# Fitting an antibody Fv to a DUF2249 protein

An antibody binding this site has to cover exposed aromatic rings and prolines while accommodating the charged and polar side chains among them. Nonpolar surfaces reward a close fit, whereas polar groups need partners to replace the water they lose. The target is a DUF2249 domain-containing protein from a Gammaproteobacteria bacterium.

Target sequence: MLDEKFFDASEMEPPAPFEQALSLLAELRPGEYLRMAHRMIPWPLLEYCQQRNLEHRVQSGETAKYDILFWYKQDTDRISHLFRGEP

Starting Fv: VH: QVQLPESGPRLVKPSETLSLTCSVSGESISNSKYSWTWIRQHPGKGLEWIGNIDYSGKTYYSPSLKTRLTISIDTSKNQFYLRLNSATAADTAVYYCARGRVFYNEDGDPISFIAVWGQGTTVTVSS VL: DIVMTQSPLSLPVTPGEPASISCRSSQSLLNDFDYYVLDWYLQKPGQSPQLLIYLAIARASGVPDRFSGSGSGTYFTLKISRVEAEDVGVYYCMQSVEYPGTFGQGTKVEIK

Here is the predicted structure of the unmutated complex.
């Protein structure tokens, strides 16, 4: 079972959502995943992850419009139970 | 891996047209994530953005060059082009083609930055 | 056109020491979706420019973590925590918040 790191960006002022997400992803380790609650899809952040062996999934959020999941590719078999329908 | 070799004549006579080709390999020029950019660097000077073209063929030009400048794309050859009419010695520079990464939002104000550069080709405009 | 002004224009450095370059814009580089569209490039001697930092703070893939970007509004900084010999060259900031894209004048970094 992967450990969740949670980050709610939905009410933050710029540049805090992007800056803090990058910081959390830099600290992320195999065996963990980041769940980011947000009001918009952070396309530049998704591209950043794609270049760094980090997988992502955008899905309907529990509290904000979106939940974005980020995890290391090696953990892909351990995370799919968290997937929900895309918005 | 994406590569962007520039090609074309290295010497252009004044009043003639400067024409360059950027041949894109390792990626489709039709990919909607990208824009295709020309940048130049005069001898001993800094970088100057010239213009770009997106996957749909829409162009943006530097105001100082707009009246002489054409950027075009040929998706079947995976190439894009620079034409600069009425060349003068002031057009002597190293010319780079480049790939811009573009992030579109639903409301139409894209975010872009230049991620991949060609190796550059020197063009001299001289008699 | 947005004017980009770099400082300093020449920066002699000692290997192992920090370096800092600033870039000031004539207007805010914040776009409608809360990103500062300010990028940093390094042009090593005899080479094409290479992207170091995009969106003011994001390191491009493969760029060492000794490079960091910061800033907001109209004032931005590139820092090198410990300069190495391979870091010599000309550093440019660039805005792409509106057309035409514009570069700073460049900062030449060299080992003294």
């Amino acid at each position: 079972m992967l450990d969740e790191k949670f980050f709610d960006a939905s009410e933050m002022e710029p540049p805090a959502p992007f800056e803090q997400a990058l910081s959390l992803l830099a600290e992320l380790r195999p065996g963990e995943y980041l769940r980011m609650a947000h009001r918009m899809i952070p396309w530049p952040l998704l591209e950043y992850c794609q270049q760094r062996n980090l997988e992502h999934r955008v899905q309907s959020g529990e509290t904000a419009k979106y939940d974005i999941l980020f995890w290391y590719k090696q953990d892909t078999d351990r995370i799919s139970h968290l997937f929900r329908g895309e918005p | 891996q994406v590569q962007l070799p520039e090609s074309g004549p290295r010497l252009v006579k004044p009043s003639e047209t400067l024409s360059l080709t950027c041949s894109v390999s390792g990626e489709s020029i039709s990919n909607s994530k990208y824009s295709w950019t020309w940048i130049r660097q005069h001898p001993g000077k800094g970088l100057e953005w010239i213009g770009n073209i997106d996957y749909s063929g829409k162009t943006y030009y530097s105001p100082s060059l707009k009246t002489r400048l054409t950027i075009s794309i040929d998706t079947s050859k995976n190439q894009f082009y620079l034409r600069l009419n009425s060349a003068t010695a002031a057009d002597t520079a190293v010319y780079y083609c480049a790939r811009g990464r573009v992030f579109y939002n639903e409301d139409g104000d894209p975010i872009s930055f230049i991620a991949v550069w060609g190796q550059g080709t020197t063009v001299t405009v001289s008699s | 056109d947005i004017v980009m002004t770099q400082s300093p224009l020449s920066l002699p450095v000692t290997p192992g020491e920090p370096a800092s370059i600033s870039c000031r814009s004539s207007q805010s580089l914040l776009n409608d979706f809360d990103y500062y569209v300010l990028d940093w490039y390094l042009q090593k001697p005899g080479q094409s420019p290479q992207l170091l930092i995009y969106l003011a703070i994001a390191r491009a893939s493969g760029v060492p973590d000794r490079f960091s970007g910061s800033g907001s509004g109209t004032y931005f900084t590139l820092k090198i925590s410990r300069v190495e010999a391979e870091d010599v060259g000309v550093y440019y900031c660039m805005q792409s918040v509106e057309y035409p894209g514009t570069f700073g004048q460049g900062t030449k970094v060299e080992i003294k």

Every structure and binding outcome here is computed rather than measured. Numbering is sequential along each chain, and antibody residues are marked VH or VL.

The target's helices contribute F18, E19, L22, W43, P44, E47, Y48, Q51 and R52, and its loops add P14, P15, R39 and M40. The starting Fv meets them through CDR-H3, CDR-L1 and CDR-L2. Each variant is compared with its parent, the best design up to that point.

## VL N31H + A58V

VL N31H + A58V is predicted to compromise affinity severely. In the parent, VL N31 has no lasting target contact, while VL A58 rests against target F18. Branched valine could crowd that ring, but the variant cannot be placed reliably, and neither mutation can be singled out. The parent stays.

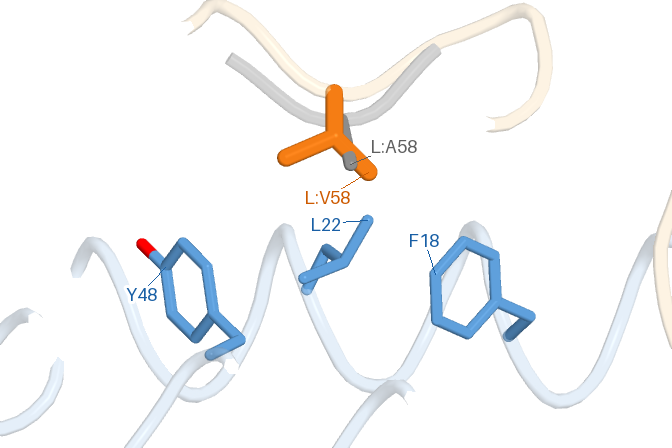
VL A58V near target F18, L22 and Y48, with the old side chain gray, the new one orange and target residues blue. In every panel, a dashed line is a polar contact in that particular model; the text follows the consensus of the predictions, so the two can differ.

## VL Y54R + R59Y

Given VL Y54R + R59Y, the Fv is expected to bind far worse. Framework residue VL Y54 originally grazes target Y48 and Q51, and VL R59 makes a backbone hydrogen bond to target R52. The swap relocates both a ring and a positive charge, but no dependable complex emerges to show which matters. Both are dropped.

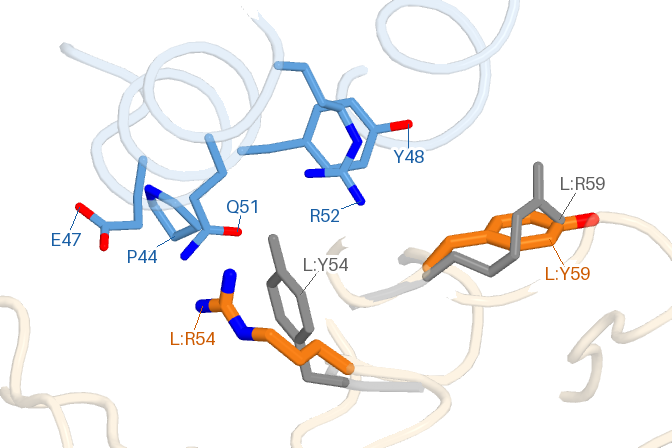
VL Y54R + R59Y laid onto the parent's pose, with target P44, E47, Y48, Q51 and R52.

## VH F103M + N105G with VL Y35L + R59P

VH F103M + N105G with VL Y35L + R59P strongly disfavors binding in the model. VH F103 covers target W43, P44 and E47, and VL Y35 covers target F18 and P44, so both sides of the proline lose an aromatic partner. Proline also constrains the backbone at VL 59, while glycine may loosen CDR-H3 at VH 105, which has no steady contact. The binding mode becomes uncertain, and the set is discarded.

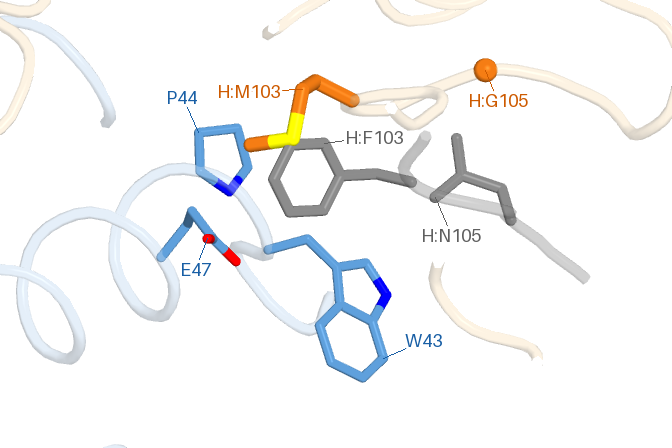
VH F103M + N105G beside target W43, P44 and E47.

## VL D34E

For the VL D34E variant, predicted binding improves. Aspartate lies against target P14; glutamate keeps that contact, reaches target M40 and forms a salt bridge with target R39. The extra methylene probably brings the same charge within range of the arginine. Although VL S61 loses its packing against target Q51, this variant becomes the parent.

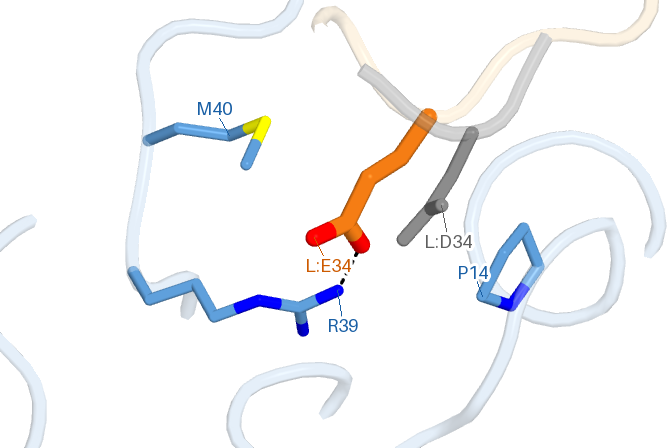
VL D34E with target P14, R39 and M40.

## VL F33Y + A58V

VL F33Y + A58V seems to hurt modelled binding badly. VL F33 brushes target M40 and W43, whereas tyrosine brushes only M40. At VL 58, valine meets target F18 and Y48 just as alanine does, but neighboring VL R59 loses its hydrogen bond to target R52. The added bulk may displace CDR-L2, though the tyrosine could also contribute. Neither is kept.

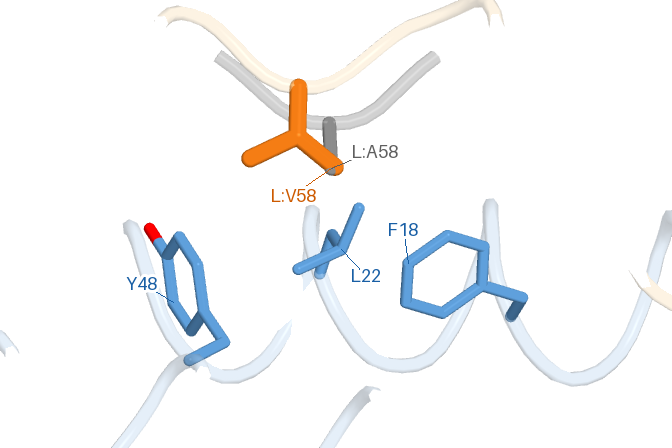
VL A58V with target F18, L22 and Y48.

## VH F113Y

The VH F113Y mutation leaves predicted affinity about the same. Phenylalanine makes no steady contact, and tyrosine only skims target E47, apparently too lightly to matter. The parent is retained.

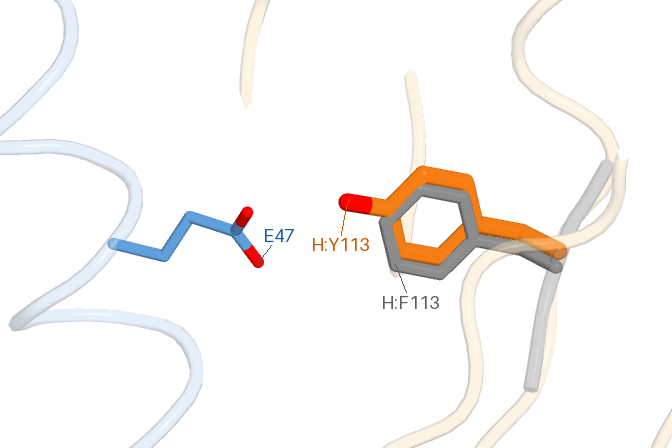
VH F113Y near target E47.

## VH Y104L

With VH Y104L, the Fv is expected to bind much as before. Tyrosine has only a glancing contact with target W43, and leucine loses it, suggesting that this ring contributes little. The mutation is not carried forward.

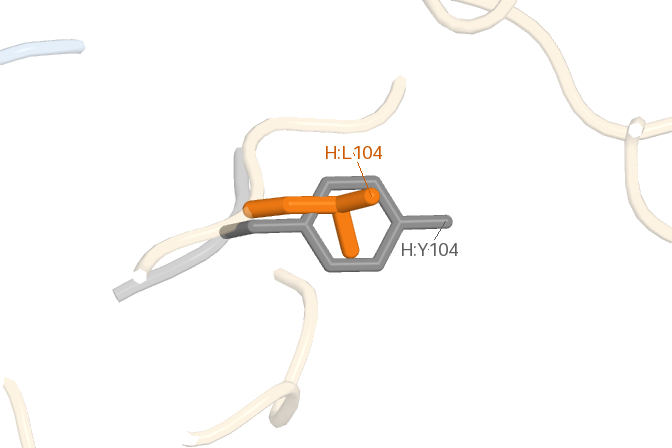
VH Y104L, with no target residue close enough to be drawn.

## VL Y35N + A58Y + R59D + A60E

VL Y35N + A58Y + R59D + A60E heavily disfavors predicted binding. The VL Y35 ring over target F18 and P44 gives way to a small amide, and a large ring replaces VL A58 against target F18 and Y48. VL 59 and 60, both beside target R52, turn acidic. Any of these could contribute, and the model finds no convincing placement. The parent stands.

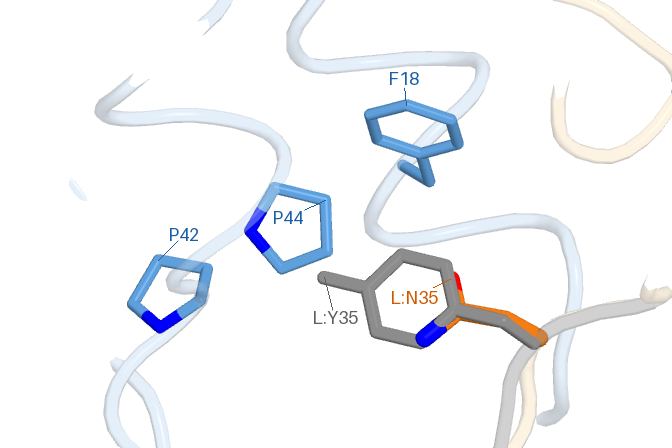
VL Y35N laid onto the parent's pose, with target F18, P42 and P44.

## VH F103M with VL E34Q + Y36Q + A58V

For VH F103M with VL E34Q + Y36Q + A58V, computed binding deteriorates sharply. Neutral glutamine at VL 34 cannot keep the salt bridge to target R39. The rings at VL 36, against target P15, and VH 103, against target W43, also disappear, while VL 58 grows beside target F18. The complex is too uncertain to separate these effects, and none is adopted.

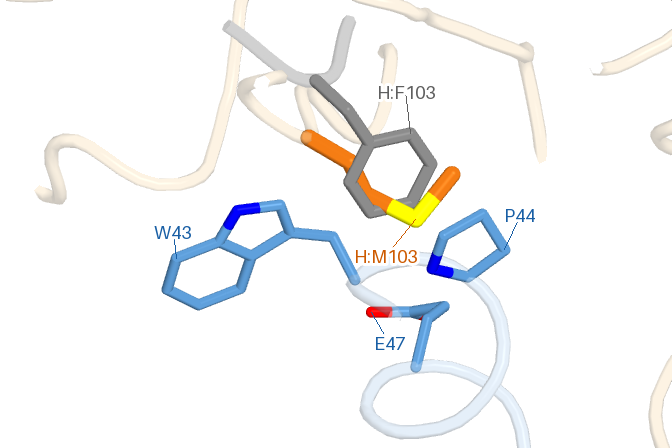
VH F103M with target W43, P44 and E47.

## VH R101K + F103V with VL E34Y + R59S

VH R101K + F103V with VL E34Y + R59S appears very damaging to predicted binding. Lysine keeps the charge that VH R101 offers target E47 but changes its reach and geometry, and tyrosine removes the acid facing target R39. Smaller residues replace VH F103 by target W43 and VL R59 by target R52. No reliable structure shows which loss dominates, and the parent remains.

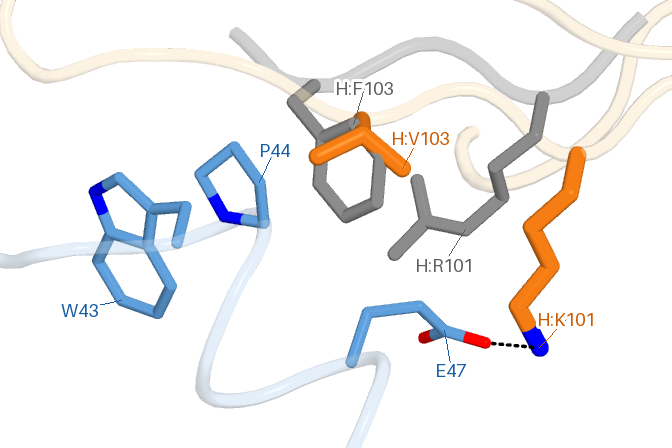
VH R101K + F103V with target W43, P44 and E47.

## VL I57L

The VL I57L mutation boosts predicted affinity. Isoleucine contacts target F18, E19 and L22, while leucine keeps only F18 and E19, so the contacts do not explain the gain. Moving the branch away from the backbone may ease the fit against the helix. This is the new parent.

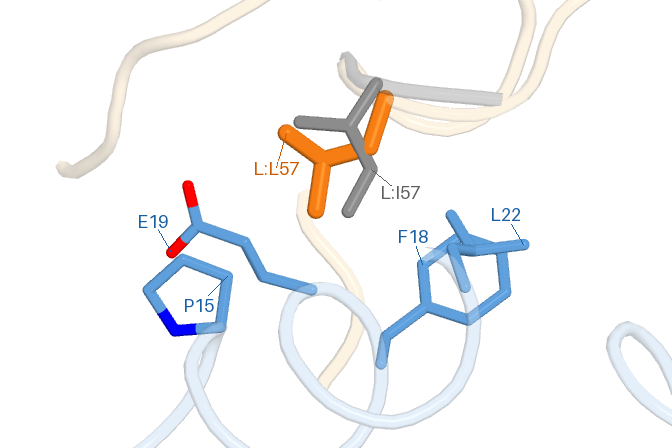
VL I57L with target P15, F18, E19 and L22.

## VH F113Y with VL N31S + F33M + S61P

Given VH F113Y with VL N31S + F33M + S61P, the Fv is predicted to bind better. VL P61 sits against target Q51, which serine only grazed, and may stiffen the loop. VL M33 trades phenylalanine's packing against target W43 for light contact with M40, W43 and P44. VH Y113 again skims target E47, and VL 31 stays clear of the target. The gain cannot be assigned to one mutation, and all pass into the new parent.

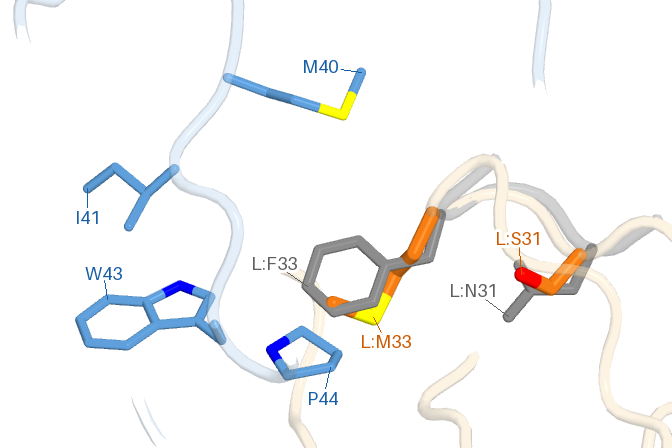
VL N31S + F33M with target M40, I41, W43 and P44.

## VL Y35K

VL Y35K strongly disfavors modelled binding. Tyrosine lays a flat surface against target F18 and P44, whereas lysine offers a flexible chain ending in a charge, and the complex is no longer predicted with confidence. This isolated mutation suggests that the ring matters, consistent with the earlier leucine and asparagine variants. Tyrosine stays.

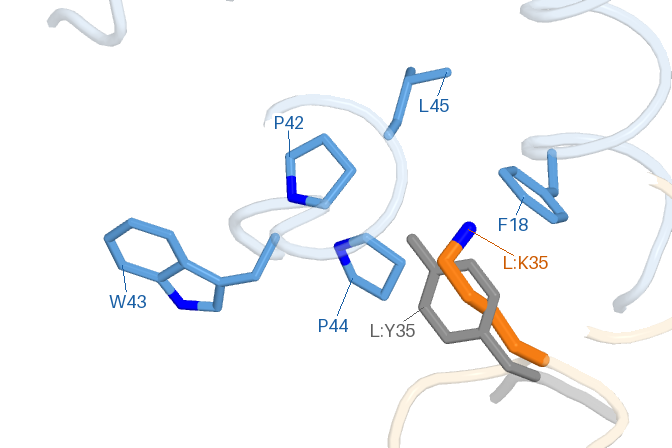
VL Y35K laid onto the parent's pose, with target F18, P42, W43, P44 and L45.

## VH K58S + F103I

For VH K58S + F103I, computed binding stays about the same. VH 58 has no steady contact either way, and isoleucine meets target W43, P44 and E47 as phenylalanine does, so this position seems not to require a ring. VH Y113 gains a hydrogen bond to target Q51 and VL M33 settles against target P44, without net benefit. The parent is kept.

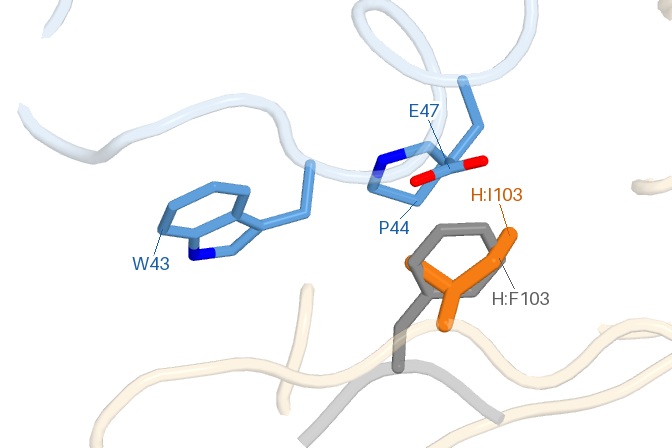
VH F103I with target W43, P44 and E47.

## VL Y54N + L57I

VL Y54N + L57I seems to hurt predicted binding. Asparagine exchanges tyrosine's light contacts with target Y48 and Q51 for one with F18, and isoleucine regains target L22. Elsewhere, VL P61 loses its packing against target Q51, as does VL S72 against target P15. The result fits the earlier preference for leucine, though the missing tyrosine may also count. Both are rejected.

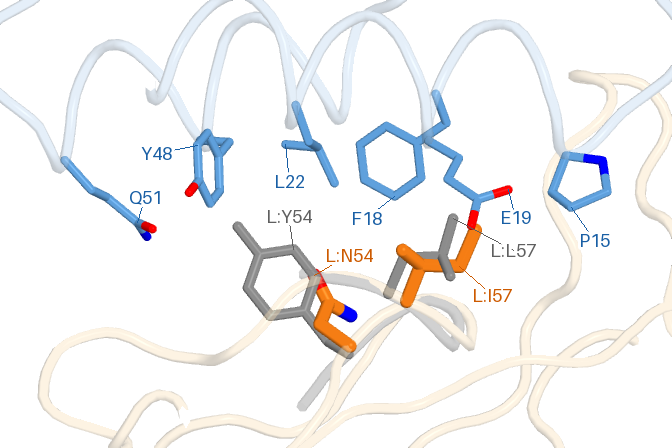
VL Y54N + L57I with target P15, F18, E19, L22, Y48 and Q51.

## VH F103I with VL A60D

VH F103I with VL A60D raises predicted affinity. Isoleucine preserves the contacts with target W43, P44 and E47. VH E106 now lies against target W43 and hydrogen-bonds to it, and VL M33 closes on target P44. Aspartate, like alanine, only brushes target R52, though its charge could complement the arginine. Since VH F103I brought no gain alongside VH K58S, the aspartate may matter, but it is never tested alone. The pair forms the new parent.

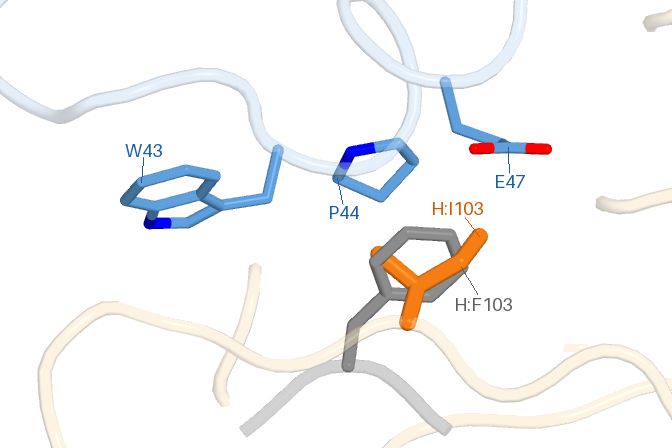
VH F103I beside target W43, P44 and E47.

## VL R59W

With VL R59W, the Fv is expected to bind far worse. The parent's backbone hydrogen bond to target R52 does not by itself explain a need for arginine, and the variant gives no trustworthy structure. Arginine may support the local loop conformation, which would fit the poor predictions for variants carrying tyrosine, proline, aspartate or serine here. The parent is unchanged.

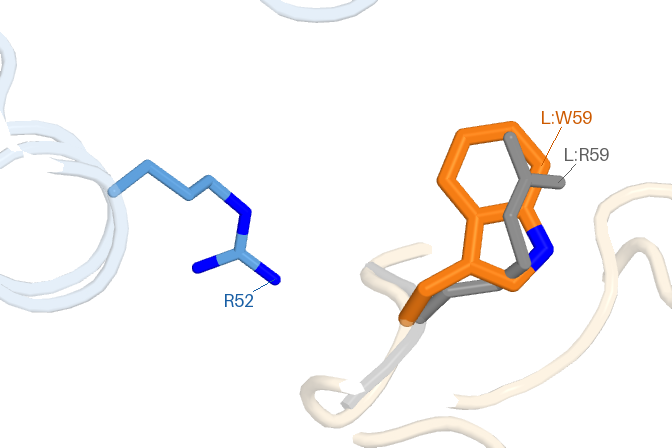
VL R59W laid onto the parent's pose, with target R52.

## The resulting Fv

The best design carries VH F103I + F113Y and VL N31S + F33M + D34E + I57L + A60D + S61P. Its modelled interface is confident, and it is predicted to bind far better than the starting Fv.

Final sequence: VH: QVQLPESGPRLVKPSETLSLTCSVSGESISNSKYSWTWIRQHPGKGLEWIGNIDYSGKTYYSPSLKTRLTISIDTSKNQFYLRLNSATAADTAVYYCARGRVIYNEDGDPISYIAVWGQGTTVTVSS VL: DIVMTQSPLSLPVTPGEPASISCRSSQSLLSDMEYYVLDWYLQKPGQSPQLLIYLALARDPGVPDRFSGSGSGTYFTLKISRVEAEDVGVYYCMQSVEYPGTFGQGTKVEIK

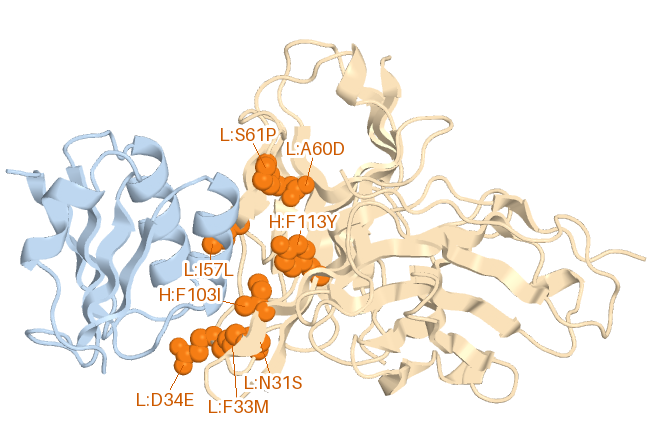
The final complex, with the target pale blue, the Fv pale orange and side chains that differ from the start as orange spheres.

## What this target wants

The predictions favor nonpolar cover over target F18, W43 and P44: tyrosine at VL 35, leucine at VL 57, and isoleucine or phenylalanine at VH 103. Alanine is the safest choice at VL 58, where every variant with a larger residue fares badly, though always alongside other mutations. VL L30 and Y36 cover the target's P14–P15 loop.

Around this core, the models favor glutamate at VL 34 to reach target R39, and they retain VH R101 opposite target E47. VL R59 hydrogen-bonds to target R52 through a backbone contact, while VL Y54, VL P61 and VH Y113 surround target Q51.

The clearest changes to avoid are lysine at VL 35 and tryptophan at VL 59. More tentatively, the predictions argue against any replacement of VL R59, added bulk at VL 58, and disturbing several established contacts at once.